A binding site that mixes oily and charged side chains poses an awkward problem: a binder has to cover the first kind without stranding the second away from water. On Spermidine/spermine N1-acetyltransferase family member 2b, from Percomorphaceae, the site combined a helical face of aromatic, aliphatic and basic residues with a neighboring strand and loops. The binder was a nanobody, and both chains are numbered sequentially here. All structures and outcomes came from a prediction model, so real binding may differ.

The target sequence: VMNFAIRLATKADFKDIWRLLRVSLMDSQTILQHHGFKQNPCFECFVAVVPDEHKSKEGFTTVGCALYFDMYDTWKGQSVYLDHFYVMPEFRGFGIGKALLSNVAKEGAWLQLNVVDWNTPSLDFFAARGAQDITVKEGWHVIHFDGQNLDRLANETRQN

The starting nanobody: QVQLVESGGGVVQPGRSLRLSCAASGSTDRIGIMGWYRQAPGKQRELVASIFIEDGFTNYADSVKGRFTISRDNSKNTMYLQMNSLKPEDTAVYYCYALAPIVDDDDHVRIKRYWGQGTQVTVSS

Co-folded model of the target and the binder:
């Protein structure tokens, strides 16, 4: 049985958080683009920690993280958005991801995230925990205006 | 608070070089990651390169690997993107970014993402 703990990050965790984000950024660069460049969201961070006897091959004991932020939905009220979610491969299958997700879920009335359609392992993971794909179930679409399209939209009245 | 200011953009011919700079100011002592994104007309913003401040580890998009180099001047909190062998498809607005923590009164840690305003790079004959 692998023992682990989930806790909020402290400043002592910065080095490990950057390490975990480094790997995740290589695999998940579209997640960082989700919020555009106009806002500086403040992310809360949980870390997953294992005892020294279970440390990674490289000697790390902080083996996963979840970054989330508060948002408001006019119909559902206070919610949390899961921006980043990562567990080191050698520590998967021990319930660490589930525990990270559970701790994030305690922070709001419901939990939202986006998963790209080809990422079947992530879709399966969340579905097994009762997630609903509201694109399929309710027909919602995610609509973005960004870059030149956003600029053009913002300046639409110039010719008139 | 962290402020990021890009410079070095311009219009150049294919095959030429440009060097972008990003100067960070404010509460810069705990920046963990800096990097560059770009956004071409009609396309989504994409990562170009990143650098981890503690160990200098660098990361590059496949499309720029071998042509672009990210580097840093620790003494001036300035990050650079050397762009060699420029191609028309490198035309985009280039944005500097940084990730840095904020520690509040109860030692609660938050991570904040900062963007610069962007600098235009145009590669055309």
């Amino acid at each position: 049985v692998m023992n682990f703990a989930i806790r909020l990050a402290t400043k002592a965790d910065f080095k490990d958080i950057w390490r975990l984000l480094r790997v995740s950024l290589m695999d998940s660069q579209t997640i960082l683009q989700h919020h555009g460049f106009k806002q500086n969201p403040c992310f809360e961070c949980f870390v997953a920690v294992v005892p020294d006897e279970h440390k990674s091959k490289e000697g790390f004991t902080t083996v996963g993280c979840a970054l989330y932020f508060d948002m408001y939905d006019t119909w559902k009220g206070q919610s949390v958005y899961l921006d980043h979610f990562y567990v080191m491969p050698e520590f998967r299958g021990f319930g660490i991801g589930k525990a990270l997700l559970s701790n994030v879920a305690k922070e709001g009335a419901w939990l939202q995230l986006n998963v790209v359609d080809w990422n079947t392992p992530s879709l399966d993971f969340f579905a097994a925990r009762g997630a609903q794909d509201i694109t399929v179930k309710e027909g919602w679409h995610v609509i973005h205006f960004d870059g030149q399209n956003l600029d053009r939209l913002a300046n639409e009245t110039r010719q008139n | 608070q962290v402020q990021l200011v890009e410079s070095g953009g311009g219009v150049v011919q294919p095959g030429r070089s440009l060097r972008l700079s990003c100067a960070a100011s404010g509460s810069t002592d705990r920046i963990g990651i800096m990097g560059w994104y770009r956004q071409a007309p009609g396309k989504q913003r994409e990562l170009v390169a990143s650098i981890f401040i503690e160990d200098g580890f660098t990361n590059y998009a496949d499309s720029v690997k071998g042509r672009f180099t990210i580097s840093r001047d620790n003494s001036k909190n300035t990050m650079y993107l050397q762009m060699n062998s420029l191609k028309p498809e490198d035309t985009a607005v280039y944005y500097c970014y940084a990730l840095a923590p904020i520690v509040d009164d109860d030692d609660h840690v938050r991570i904040k993402r900062y963007w610069g305003q962007g600098t235009q790079v145009t590669v055309s004959s």

At the outset, the nanobody's I33 in CDR1 and F52 and F57 in CDR2 lay along the target helix bearing W18 and R22. CDR3 reached across the target's F14 to the strand around F43. Each round mutated the current lead and was judged against it.

The first round, V103T in CDR3, was predicted to be harmless but brought no gain. Valine had rested against the target's F14, whereas the similarly shaped but more polar threonine found no lasting partner. New packing by the binder's I102 and I111 may have compensated. The starting design remained the lead.

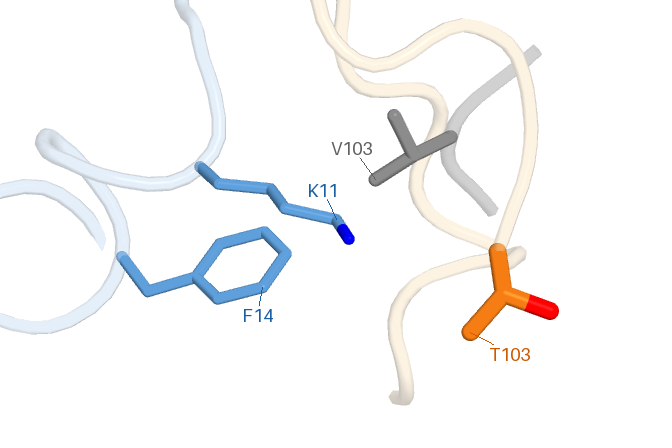
V103T beside target K11 and F14, with the old side chain in gray, the new one in orange and target residues in blue. Throughout, dashed lines are the polar contacts of just the one model drawn; the text follows the consensus of the predictions, so the two can differ.

R30Q, in CDR1, scored level with the lead and was not kept. The arginine had no consistent contact with the target, and glutamine only grazed its W18, so the charge at this peripheral position seemed to matter little.

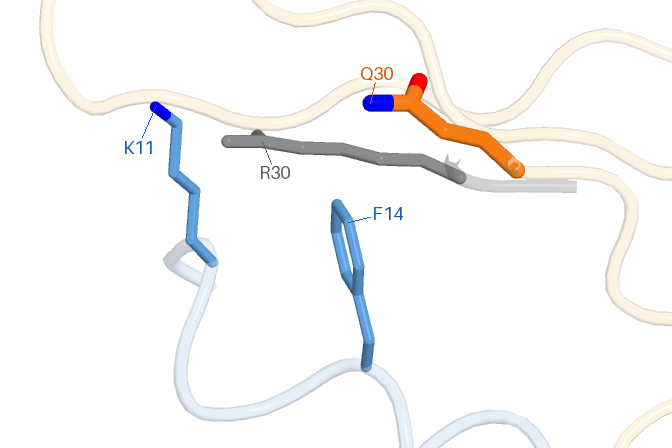
R30Q near target K11 and F14.

F52E/F57Y/I111Y was predicted to destabilize the complex severely. The binder's F52 had covered the target's W18, R22 and L25, F57 had lain on R22 and M26, and I111 had touched W18 and F43 while hydrogen-bonding to the F43 backbone. The variant could not be placed reliably. A carboxylate on a greasy patch or a bulky tyrosine in place of isoleucine could each have been responsible.

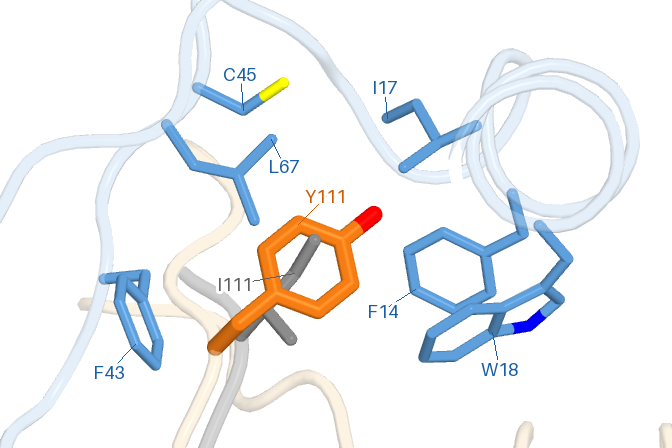
I111Y among target F14, I17, W18 and F43.

I33L/S50P/F52L outperformed the lead in silico and replaced it. In CDR2, S50 had made no sustained contact, but proline packed against the target's R22 and M26. L52 still covered target W18 and R22, while position 33 shifted from W18 and L21 to R22. The binder's L47 and N59 also reached target M26, although its D55 lost a salt bridge to R22. The aliphatic stems of arginine and methionine make good nonpolar partners, which may explain the gain, but no single mutation could be credited.

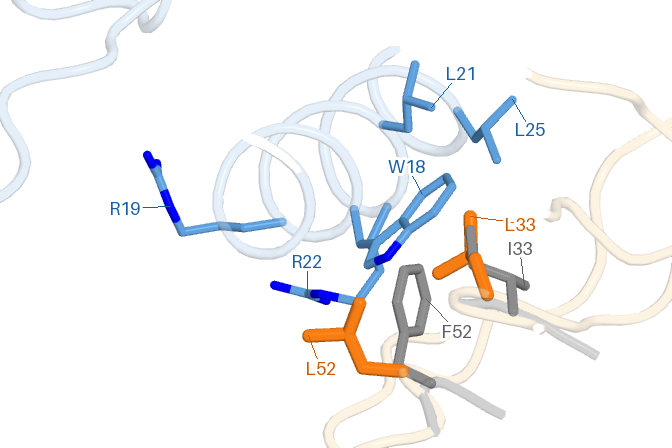
F52L and I33L along target W18, R19, L21, R22 and L25.

P101G, in CDR3, was predicted to stabilize the complex and was carried forward. Proline had packed on the target's F14 and W18, which glycine hardly reached. However, the binder's V103 now settled on target K11 and F14, and its R110 gained packing on F43 while losing a salt bridge to E44. Freeing the backbone from proline's ring may have let the loop seat itself better.

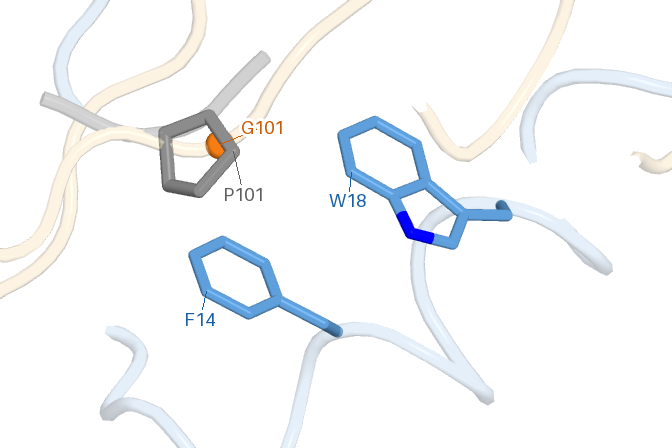
P101G next to target F14 and W18.

G32M, in CDR1, scored far below the current lead. The glycine had sat just at the edge of the target's W18, and with methionine there, no dependable binding pose emerged. Since this mutation came alone, it suggested that the position lacked room for a long side chain or needed glycine's backbone freedom.

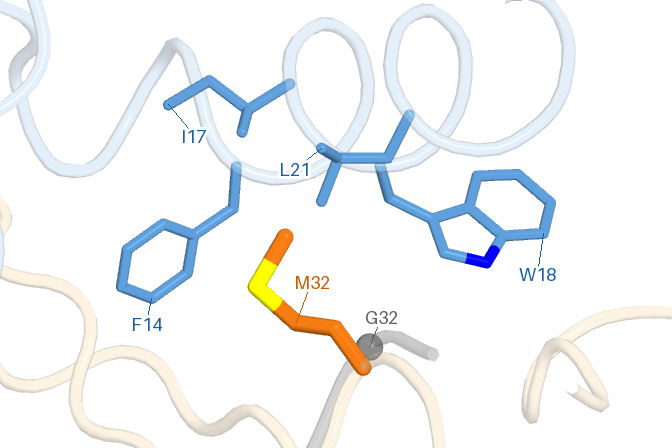
G32M with target F14, I17, W18 and L21.

P50Y/I102V/D107G underperformed badly in silico. Tyrosine at 50 lay on the target's R22 and L25 instead of R22 and M26, and the binder's N59 lost a hydrogen bond to R22. In CDR3, positions 102 and 107 only skimmed the target before and after. The large ring may have disturbed the fit of CDR2, though the two loop mutations could not be cleared.

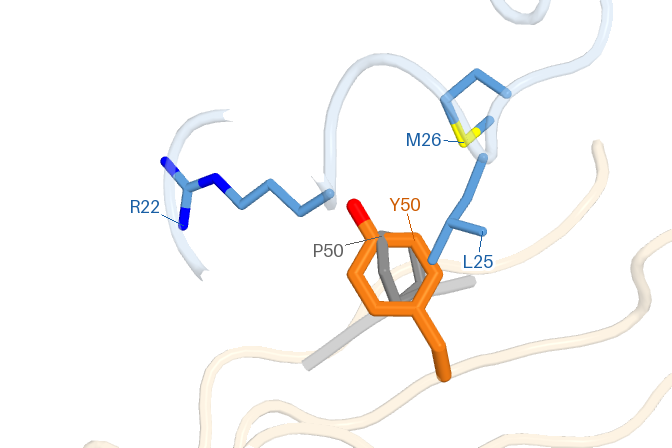
P50Y against target R22, L25 and M26.

G32Y/L52Q/D107V was predicted to be very harmful, and the model found no convincing arrangement for the pair. The binder's L52 had packed on target W18, R19 and R22, a surface that a polar amide would probably cover less well, while D107 had been marginal. Given the methionine result, tyrosine at 32 might have been enough on its own.

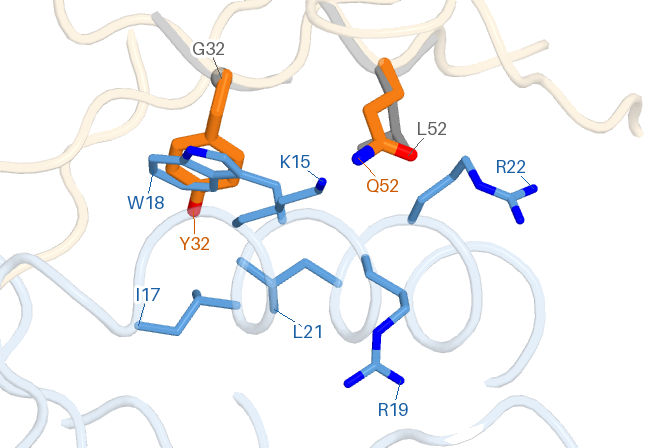
L52Q and G32Y near target W18, R19, L21 and R22, with the variant laid onto the earlier design's pose.

L52P/F57L scored about the same as the current lead, which stayed in place. Proline at 52 kept the target's R22 but gave up W18 and R19, and leucine at 57 lay on R22 as phenylalanine had. In this pairing, CDR2 apparently did not need an aromatic ring at 57.

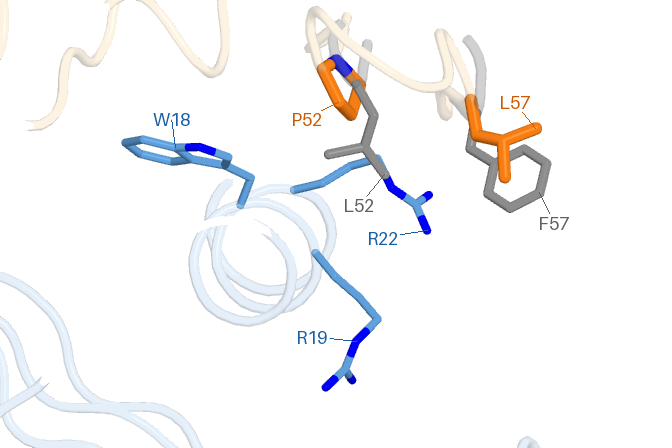
L52P and F57L beside target W18, R19 and R22.

F57G/R113I scored above the current lead and took over. Glycine at 57 surrendered most of the contact with the target's R22. In CDR3, R113 had packed on target F43 and formed a salt bridge with D83, whereas isoleucine nestled against I31 and P41 and made a backbone hydrogen bond to P41. The nanobody's framework joined in too, with Y37 and R45 packing on target L32 and Y37 hydrogen-bonding to H35. A compact hydrophobe at 113 plausibly let these surfaces close together, although neither mutation was tested alone.

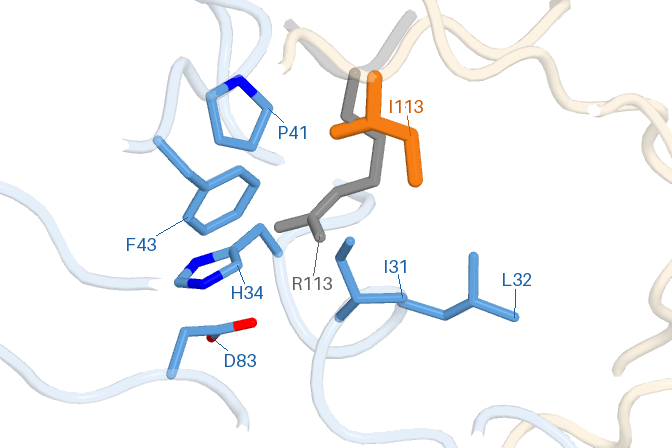
R113I among target I31, L32, P41, F43 and D83.

G32N/G101S/I113W was predicted to destabilize the complex markedly. The binder's N32 and S101 both packed on the target's F14, where the glycines had made at most glancing contact. Tryptophan at 113 lay on target F43 and lost isoleucine's contacts with I31 and P41, including the backbone bond. Added bulk may have pushed the loops out of position, but the blame could not be divided.

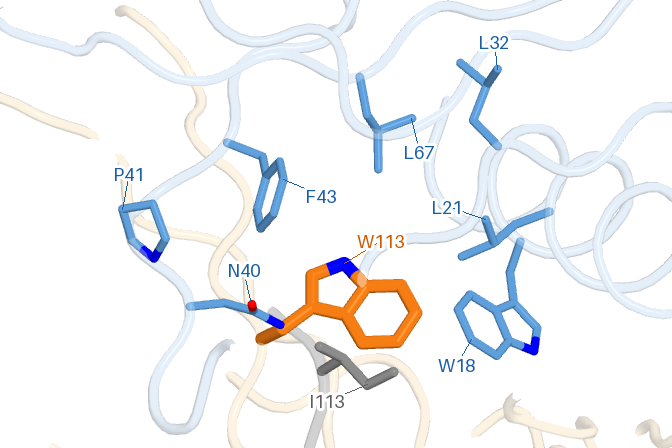
I113W with target W18, L32, P41 and F43.

L99G, in CDR3, underperformed the current lead in silico. Leucine had packed on the target's W18, which glycine only brushed, and the binder's Y37 lost its hold on target L32 and H35. Removing the side chain probably left a gap in the hydrophobic center.

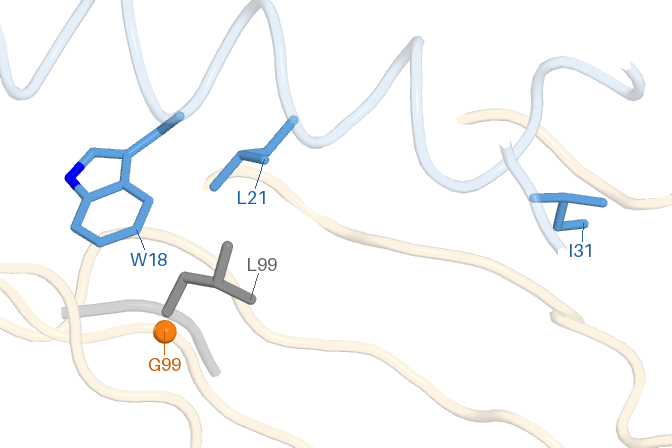
L99G near target W18, L21 and I31.

L99F was predicted to be neutral and was not adopted. Phenylalanine kept the target's W18 and also reached L21, L25 and I31, while the binder's L47 let go of target Q29. Together with the glycine result, this suggested that position 99 needed a hydrophobic side chain but gained little from one larger than leucine.

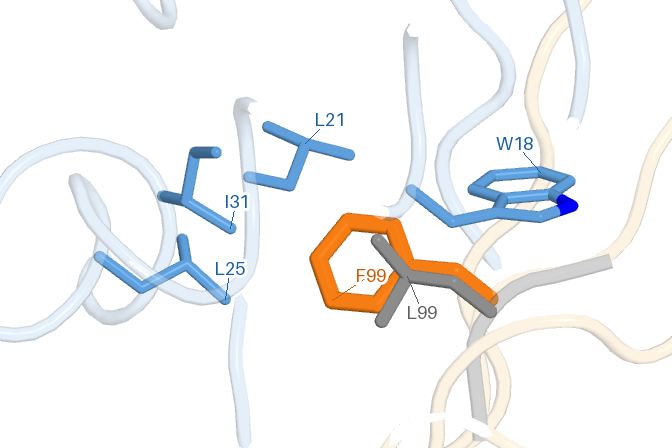
L99F against target W18, L21, L25 and I31.

G57Y/I111F scored well below the current lead, by a wide margin. Tyrosine at 57 packed on the target's R22 and M26. Phenylalanine at 111 kept isoleucine's contacts with target F14, I17 and W18 and its backbone bond, and added packing on F43 and C45. These local contacts did not explain the drop. The rings may have levered other parts away, since the binder's L33 left target L21 and R22 and its Y37 lost the hydrogen bond to H35.

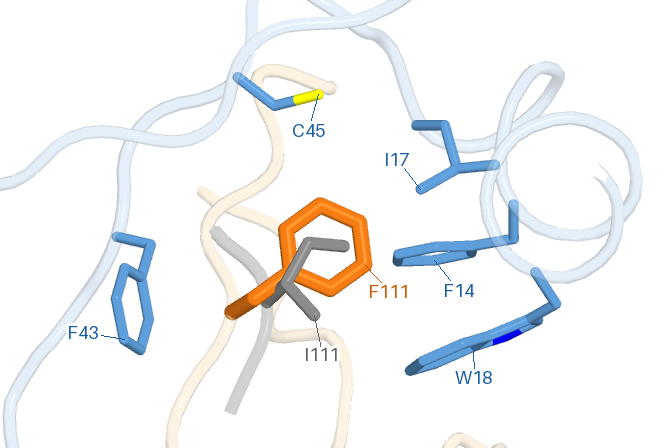
I111F among target F14, I17, W18, F43 and C45.

G32V/L33I/G57Q was predicted to be strongly harmful and yielded no trustworthy pose. The binder's L33 had packed on target L21 and R22, with both glycines only just meeting the helix. Isoleucine at 33 had been compatible with the starting complex, so suspicion fell mainly on valine at 32, though it was not isolated.

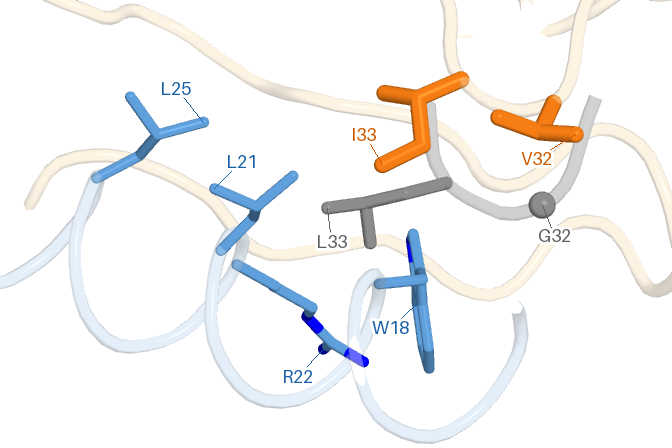
L33I and G32V along target W18, L21, R22 and L25.

The best design overall therefore carried I33L/S50P/F52L/F57G/P101G/R113I. It scored far above the starting nanobody, and its interface was predicted with confidence.

Its sequence: QVQLVESGGGVVQPGRSLRLSCAASGSTDRIGLMGWYRQAPGKQRELVAPILIEDGGTNYADSVKGRFTISRDNSKNTMYLQMNSLKPEDTAVYYCYALAGIVDDDDHVRIKIYWGQGTQVTVSS

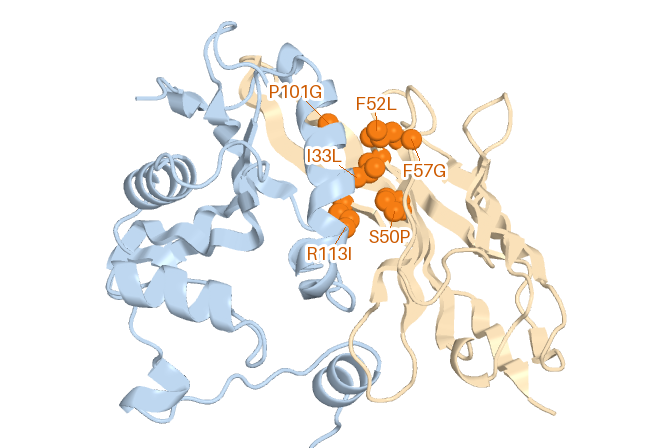
The whole final complex, with the target in pale blue, the binder in pale orange and side chains that differ from the start as orange spheres.

For this target, the predictions favored modestly sized nonpolar side chains along the helix: binder L33, P50 and L52 over target W18, L21, R22 and M26, with leucine or phenylalanine at 99 on W18. In CDR3, they favored isoleucines at 111 and 113, packed on target F14, I17, W18, I31 and P41, with backbone hydrogen bonds to F43 and P41. Framework Y37, R45, L47 and W115 extended the interface around target L32 and H35, and binder E54 paired with target K15, although these were never varied.

The predictions also favored glycine over proline at binder position 101 and, most consistently, keeping G32, since every variant that replaced it fared much worse. Stripping the side chain from 99 was unfavorable. Polar residues at 52 and large rings at 50, 111 or 113 also looked worth avoiding, with the caveat that they were only tried alongside other mutations.